# Fitting a minibinder to a CBM2 domain

The surface covered by this 90-residue minibinder combined a β-strand available for backbone pairing, a neighboring nonpolar patch, and a face bearing tryptophan and tyrosine rings. It belonged to a CBM2 domain-containing protein from Actinomycetes.

Target sequence: MSLNSWNGGFVATVTVTAGSSGTNGWTVSMTLPSGATITNTWNAQASGTSGAVRFTNVSYNGRIAAGQSTQFGFQGTGSATGMTPSCTAS

Starting binder: SDFTAEMTMISFENMVEQMKQMAETAKKILREAPDEEKRKIKKDFKDFMRTFDTIMDELKTTDPSISDELSQFLTNFDEIFREFDDLFDG

Here is the predicted structure of the unmutated complex.
């Protein structure tokens, strides 16, 4: 079954893939287009709901082994088109 | 930085599968975590469960025509959530 629309909303997922060193903690930054607002976020902590938003890991998904991935997601209103996430790891 | 992030608009079915996989990962992490970390993992997972419930409620309100499809997904999640609560409350 595939159900991917709300009346005026969206669901998005972000896949974070660690390189050859892995990571222990991650931050993903993105800028939402005008009119897009995050209503719910799962598997990450969002710094806000619109404009420039940073997503940081939760306690159970911050360690990513080399070449492996984790995912987080968010749901909101408006359009997610044109978003380009960037990643920062420490 | 040696990792990447990719955003994808996803279907509800893909969102549910992602949430199921993360719940199983969180259970494994909880079982293996030192006692001083367990409270934070429990809190983060409870926040995840609340977010899932909120999204399901919003779906039912916004598009009641999906009730039968939601019932199947909710049955799949009830089992996972019950197992996780047993780890904390048992």
């Amino acid at each position: 079954m595939s159900l991917n629309s709300w009346n005026g909303g969206f669901v998005a997922t972000v896949t974070v893939t660690a390189g050859s060193s892995g990571t222990n903690g991650w931050t993903v930054s993105m800028t939402l287009p005008s009119g897009a607002t995050i209503t719910n976020t799962w598997n990450a902590q969002a710094s806000g709901t619109s404009g420039a938003v940073r997503f940081t890991n939760v306690s159970y998904n911050g360690r990513i082994a080399a070449g492996q991935s984790t995912q987080f997601g968010f749901q909101g209103t408006g359009s997610a088109t044109g978003m380009t996430p960037s990643c920062t790891a420490s | 930085s040696d990792f990447t992030a990719e955003m994808t608009m996803i279907s509800f079915e893909n969102m549910v599968e992602q949430m199921k996989q993360m719940a199983e990962t969180a259970k494994k992490i909880l079982r293996e975590a030192p006692d001083e970390e367990k409270r934070k993992i429990k809190k983060d997972f409870k926040d995840f469960m609340r977010t899932f419930d909120t999204i399901m409620d919003e779906l039912k309100t916004t598009d009641p025509s999906i009730s039968d499809e939601l019932s199947q997904f909710l049955t799949n999640f009830d089992e996972i959530f019950r197992e996780f609560d047993d780890l904390f409350d048992g």

The binder's single strand paired along target residues Val11 to Gly19, while its helices covered target Trp6, Trp42 and Tyr60. All structures and effects on binding were computed, and none was tested by experiment. Each variant was made from the best design so far, called the parent, and compared with it. Residues below are the binder's unless assigned to the target.

## Alanine in place of Glu6

Glu6, in the strand, shared a backbone hydrogen bond with target Thr15. The variant ranked about the same, and the parent stayed. Alanine kept the bond, suggesting that the glutamate side chain added little.

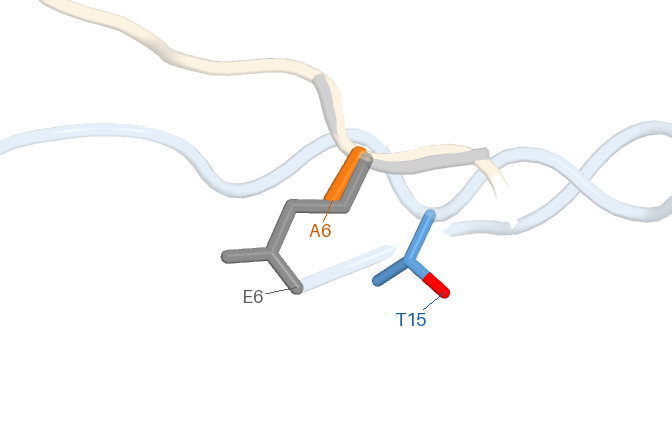
Alanine in place of Glu6 beside target Thr15, with the old side chain gray, the new one orange and target residues blue. Only one of the repeated predictions is pictured each time, with dashes for its possible hydrogen bonds; some don't hold up in repeat predictions, and the text doesn't count them.

## Glutamate in place of Asp2, arginine in place of Gln18, phenylalanine in place of Met19

Asp2 bonded to the target's Gly19 to Ser21 loop. In the first helix, Gln18 met target Thr13 and Gln71, and Met19 touched target Trp42. This was a far poorer predicted binder. No reliable complex emerged, so contacts could not identify the cause.

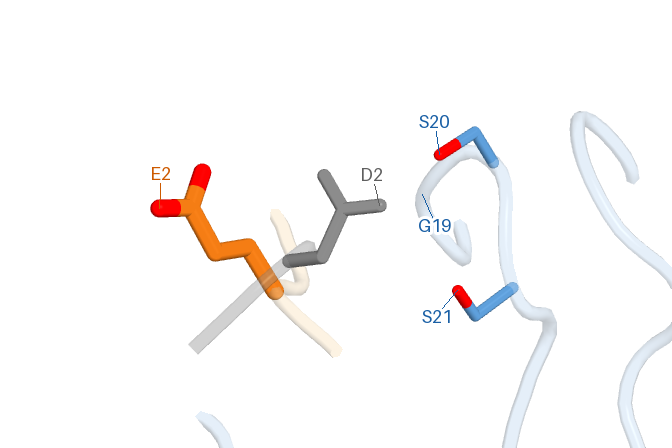
Glutamate in place of Asp2 near target Gly19, Ser20 and Ser21.

## Asparagine in place of Thr4

Thr4 paired through its backbone with target Thr17. The variant ranked far worse and could not be placed confidently. Threonine branches at its β-carbon and favors strands, whereas asparagine does not, so the pairing strand may have been destabilized.

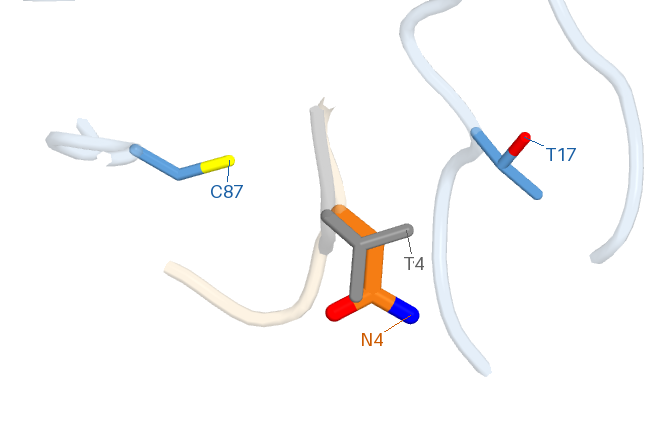
Asparagine in place of Thr4 near target Thr17 and Cys87.

## Leucine in place of Phe12, glutamate in place of Met15, leucine in place of Phe73

Phe12 rested against target Met1 and Leu3, and Met15 against target Val11 and Trp42. Phe73, in the third helix, made no lasting target contact. The modelled interaction became much weaker, and its geometry was uncertain. Burying a charge at position 15 was one plausible cause.

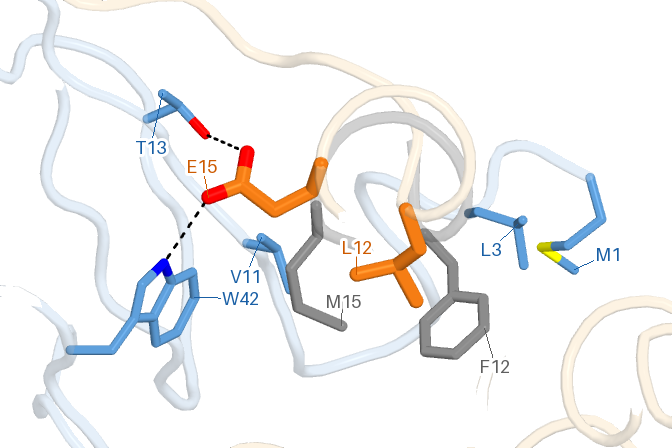
Glutamate in place of Met15 and leucine in place of Phe12, near target Met1, Leu3, Val11 and Trp42.

## Leucine in place of Phe3

At the start of the strand, Phe3 lay among target Val16, Ala18, Trp26, Cys87 and Ala89. The variant ranked better and became the parent. Leucine exchanged contacts with target Val16 and Trp26 for target Thr23 and Thr88, keeping the rest. A smaller nonpolar side chain probably fitted this recess more easily.

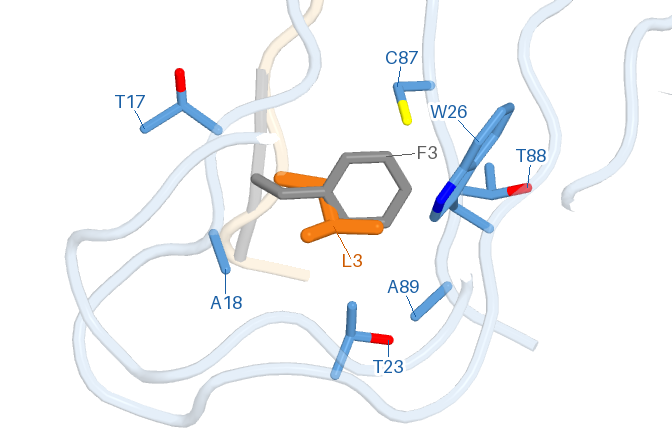
Leucine in place of Phe3 among target Ala18, Thr23, Trp26, Cys87, Thr88 and Ala89.

## Phenylalanine in place of Ile66

Ile66, in the third helix, had no consistent target contact in this parent. The ranking hardly moved, and the replacement was not kept. The ring reached target Leu3, apparently too small a gain to matter.

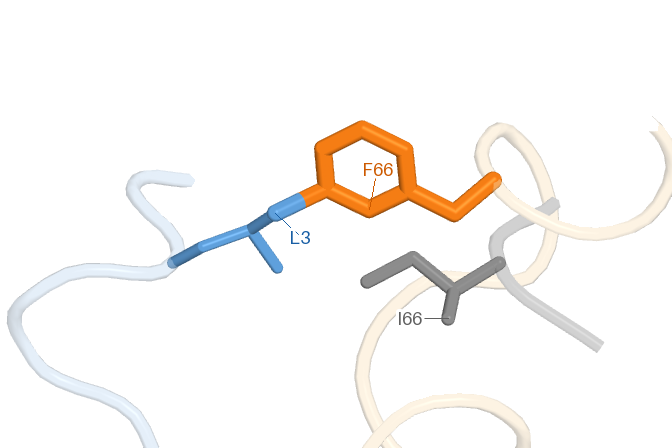
Phenylalanine in place of Ile66 beside target Leu3.

## Threonine in place of Glu6, arginine in place of Thr8, glutamate in place of Gln18

Glu6 and Thr8 paired with the backbone of target Thr15 and Thr13, respectively, and Gln18 grazed the latter. Superior by the score, this variant became the parent. Both backbone bonds survived, while Arg8 lay against target Thr13 and Glu18 hydrogen-bonded to it. These contacts or threonine's strand preference may have helped, but none was isolated.

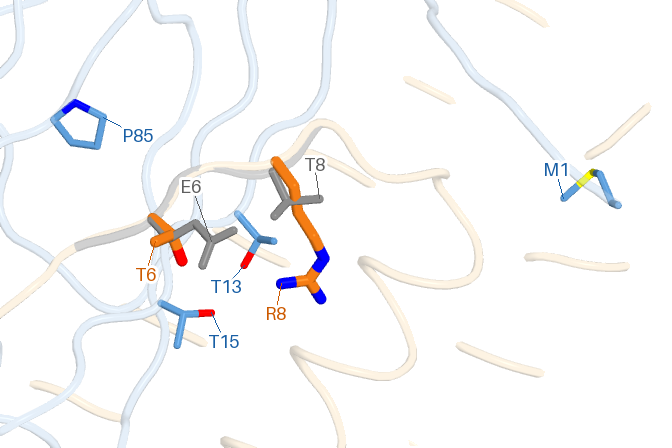
Arginine in place of Thr8 and threonine in place of Glu6, near target Thr13 and Thr15.

## Isoleucine in place of Met15, arginine in place of Met19, asparagine in place of Leu59

Both methionines touched target Trp42, Met15 also met target Val11, and Leu59, in the second helix, touched target Trp6. The result was a poorer predicted binder. Asn59 still reached target Trp6, but Ile15 and Arg19 made no regular target contact, suggesting a cost from lost nonpolar packing.

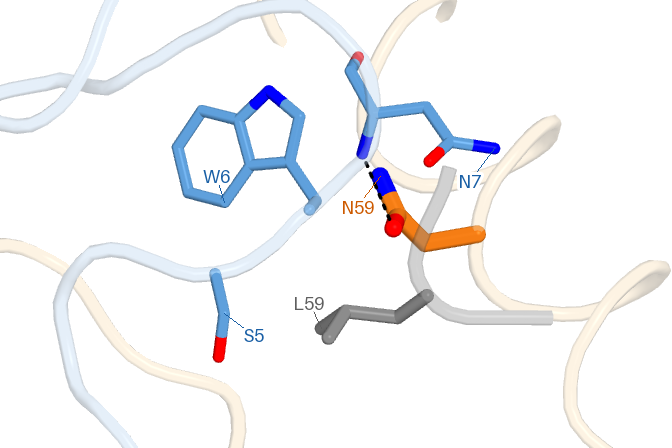
Asparagine in place of Leu59 near target Trp6, with the old binder laid onto the new pose.

## Arginine in place of Asp2, isoleucine in place of Lys40, arginine in place of Asp44

Asp2 paired with target Gly19. In the second helix, Lys40 touched target Ser59, while Asp44 hydrogen-bonded to that serine and lay against target Val58 and Tyr60. The variant ranked far worse. Arg2 kept its backbone bond, but positions 40 and 44 disengaged. Long, positive arginine probably could not reproduce Asp44's role as a hydrogen-bond acceptor, although the other replacements may have contributed.

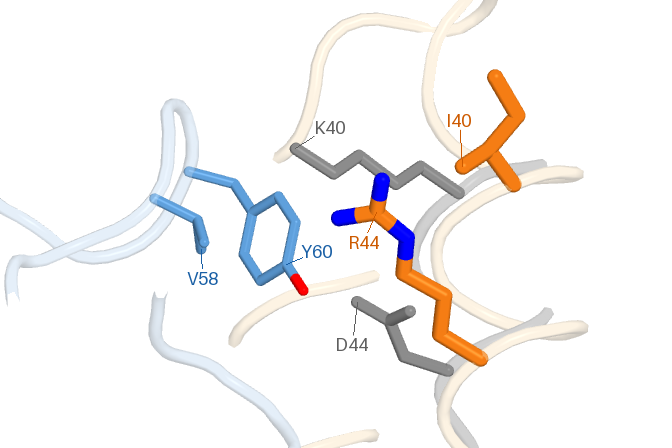
Arginine in place of Asp44 and isoleucine in place of Lys40 near target Val58 and Tyr60, with the old binder laid onto the new pose.

## Valine in place of Thr4, methionine in place of Leu59, phenylalanine in place of Ile66

Thr4 paired with target Thr17, Leu59 touched target Trp6, and Ile66 now met target Met1 and Leu3. The modelled interaction grew stronger, and all three replacements were carried forward. Valine, also β-branched, preserved the pairing. Met59 spanned target Leu3 and Trp6, and Phe66 covered both along with target Met1 and Ser2. Fuller packing may have helped, though Phe66 alone had made no clear difference in an earlier parent.

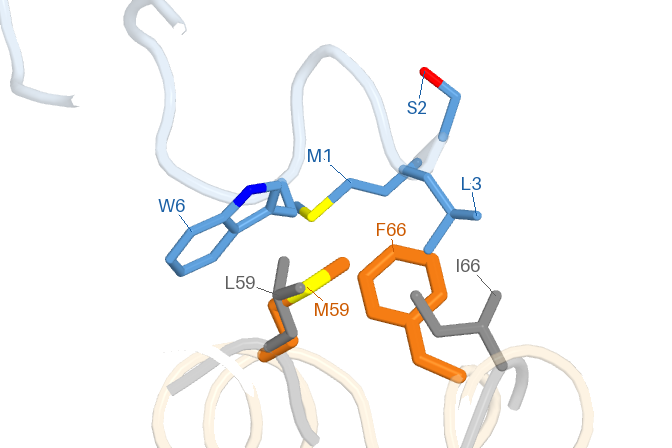
Phenylalanine in place of Ile66 and methionine in place of Leu59, near target Met1, Ser2, Leu3 and Trp6.

## Alanine in place of Thr62

Thr62, late in the second helix, touched target Met1. Predicted binding was essentially unchanged, so the parent remained. Alanine lost the contact, which therefore seemed dispensable.

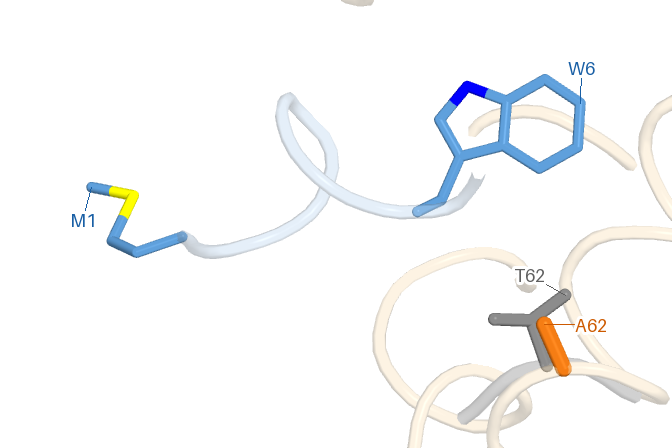
Alanine in place of Thr62 near target Met1 and Trp6.

## Valine in place of Ala26, leucine in place of Phe45, serine in place of Thr54

Ala26 and Phe45 met target Tyr60 from the first and second helices, and Thr54 brushed target Asn40. The variant was inferior by the score. Val26 still met the tyrosine, but Leu45 scarcely reached it, and Ser54 lost contact. A looser fit around the ring was one possible reason, and the loss of Glu58's bond to target Asn40 another.

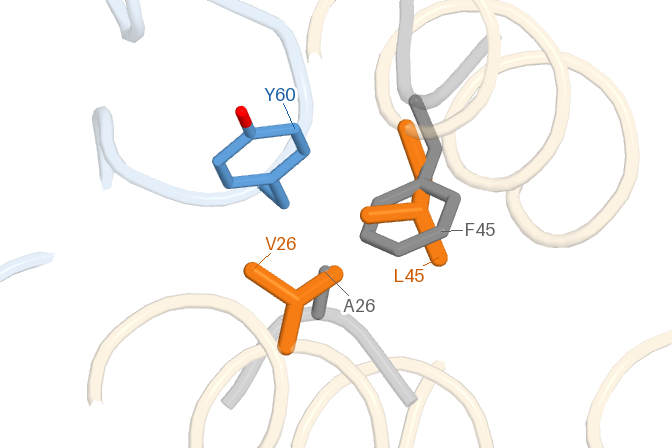
Valine in place of Ala26 and leucine in place of Phe45, around target Tyr60.

## Asparagine in place of Asp2, valine in place of Met7, serine in place of Glu79

Asp2 paired with target Gly19, and Met7 reached from the strand to target Ala12, Val14, Met30, Phe74, Met83 and Pro85. Glu79 lacked a regular target partner. The variant ranked about level with the parent, which was retained. Val7 kept only target Val14, Met83 and Pro85, while Asn2 added bonds to the backbone of target Gly19, Ser21 and Gly22. Gains and losses may have cancelled.

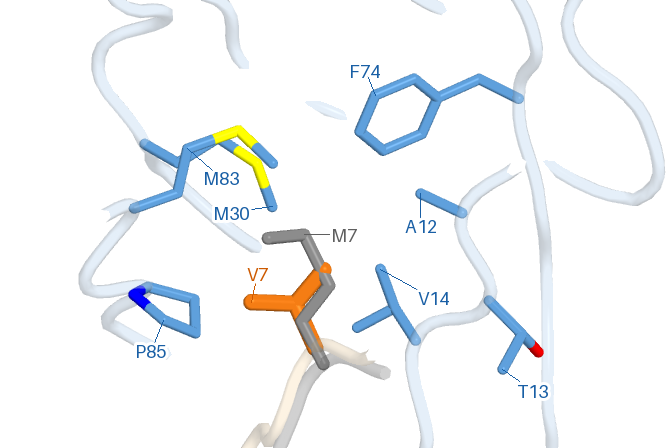
Valine in place of Met7 among target Ala12, Val14, Met30, Phe74, Met83 and Pro85.

## Serine in place of Phe48

Phe48, in the second helix, lay against target Trp42 and Asn43. This single replacement gave a far poorer predicted binder. Serine still touched target Trp42 and hydrogen-bonded to target Asn43 and Tyr60, but those bonds apparently could not compensate for the large nonpolar surface of the ring.

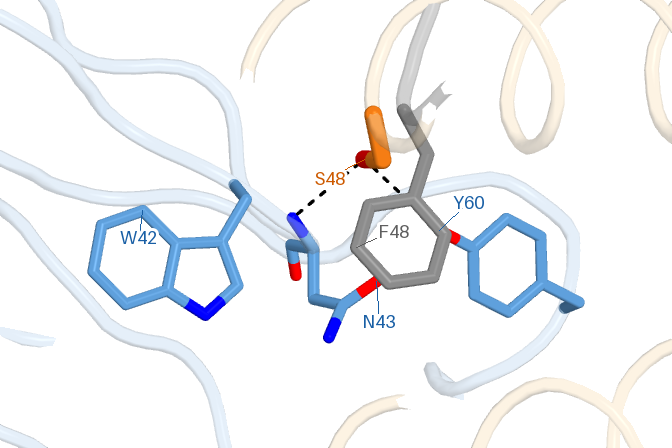
Serine in place of Phe48 near target Trp42, Asn43 and Tyr60.

## Asparagine in place of Asp2, leucine in place of Met15, asparagine in place of Glu58

Asp2 paired with target Gly19, and Met15 bridged target Val11 and Trp42. Glu58, in the second helix, touched target Trp6 and bonded to target Asn40. By the score, the variant was far inferior. Asn2 again added loop bonds, but Leu15 lost target Val11 and Asn58 lost both partners. Since Asn2 had appeared in a neutral variant, the shorter reach at 15 or 58 seemed the likelier cause.

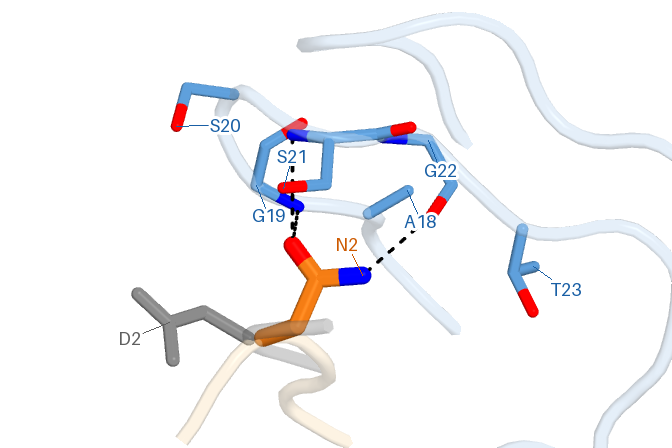
Asparagine in place of Asp2 near target Gly19, Ser21 and Gly22.

## Tyrosine in place of Ala5, leucine in place of Ser11, asparagine in place of Ile41

Ala5 pointed from the strand toward target Val28 and Pro85, loop residue Ser11 grazed target Asn4, and Ile41, in the second helix, touched target Tyr60. The variant ranked far worse. With no dependable placement on the target, crowding at position 5 and lost packing at 41 remained conjectures.

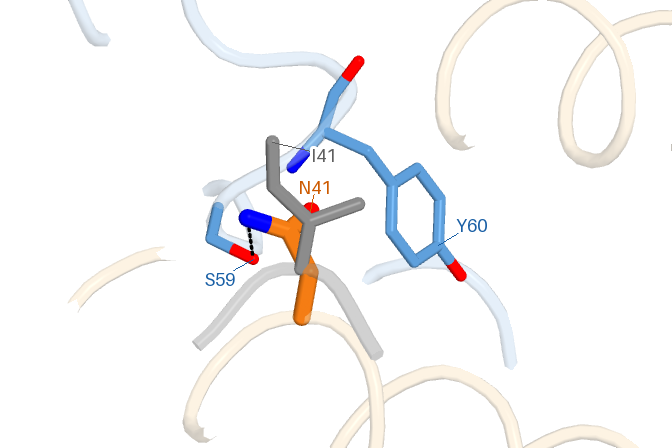
Asparagine in place of Ile41 near target Ser59 and Tyr60.

## Glycine in place of Asp2, valine in place of Ala5, glutamate in place of Phe12

Asp2 paired with target Gly19, Ala5 met target Val28 and Pro85, and Phe12 touched target Leu3 while its backbone bonded to target Asn4. The modelled interaction weakened greatly. Gly2 kept its bond, Val5 added target Cys87, and Glu12 retained only target Leu3. The binder shifted, and Met15 left target Val11 and Trp42. Added flexibility, bulk or charge could each have contributed.

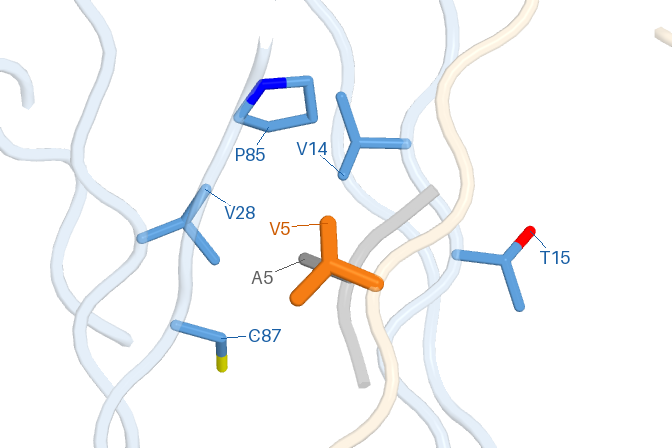
Valine in place of Ala5 near target Val28, Pro85 and Cys87.

## The resulting design and the target's preferences

The best design was the variant that introduced Val4, Met59 and Phe66, having inherited Leu3, Thr6, Arg8 and Glu18. It ranked far better than the start, and its interface was predicted with confidence.

Final binder: SDLVATMRMISFENMVEEMKQMAETAKKILREAPDEEKRKIKKDFKDFMRTFDTIMDEMKTTDPSFSDELSQFLTNFDEIFREFDDLFDG

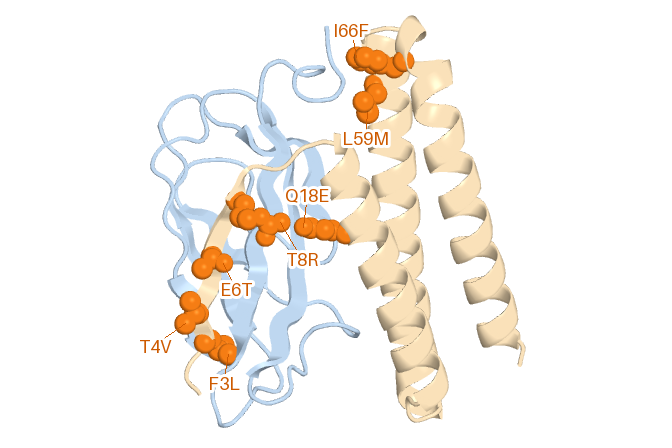
The final complex, with the target pale blue, the binder pale orange and side chains that differ from the start as orange spheres.

The predictions favored a binder strand paired along target Val11 to Gly19, with leucine over phenylalanine at position 3 and a β-branched residue at 4. Small Ala5 and nonpolar Met7 faced the patch around target Pro85, while Arg8 and Glu18 engaged target Thr13. Positions 6 and 62 tolerated alanine.

On the helices, the predictions favored nonpolar cover for the target's rings: Phe48, Met15 and Met19 at target Trp42, Met59 and Phe66 at target Trp6 and nearby Leu3, and Ala26, Ile41 and Phe45 around target Tyr60. Acidic Asp44 and Glu58 supplied hydrogen bonds to target Ser59 and Asn40, respectively.

The clearest replacements to avoid were asparagine at 4 and serine at 48, each of which sharply weakened predicted binding on its own. Charge at 12, 15 or 19, any substitute tried for Met15, bulk at 5, and loss of Asp44 or Glu58 also looked unfavorable, though that evidence came only from combined replacements.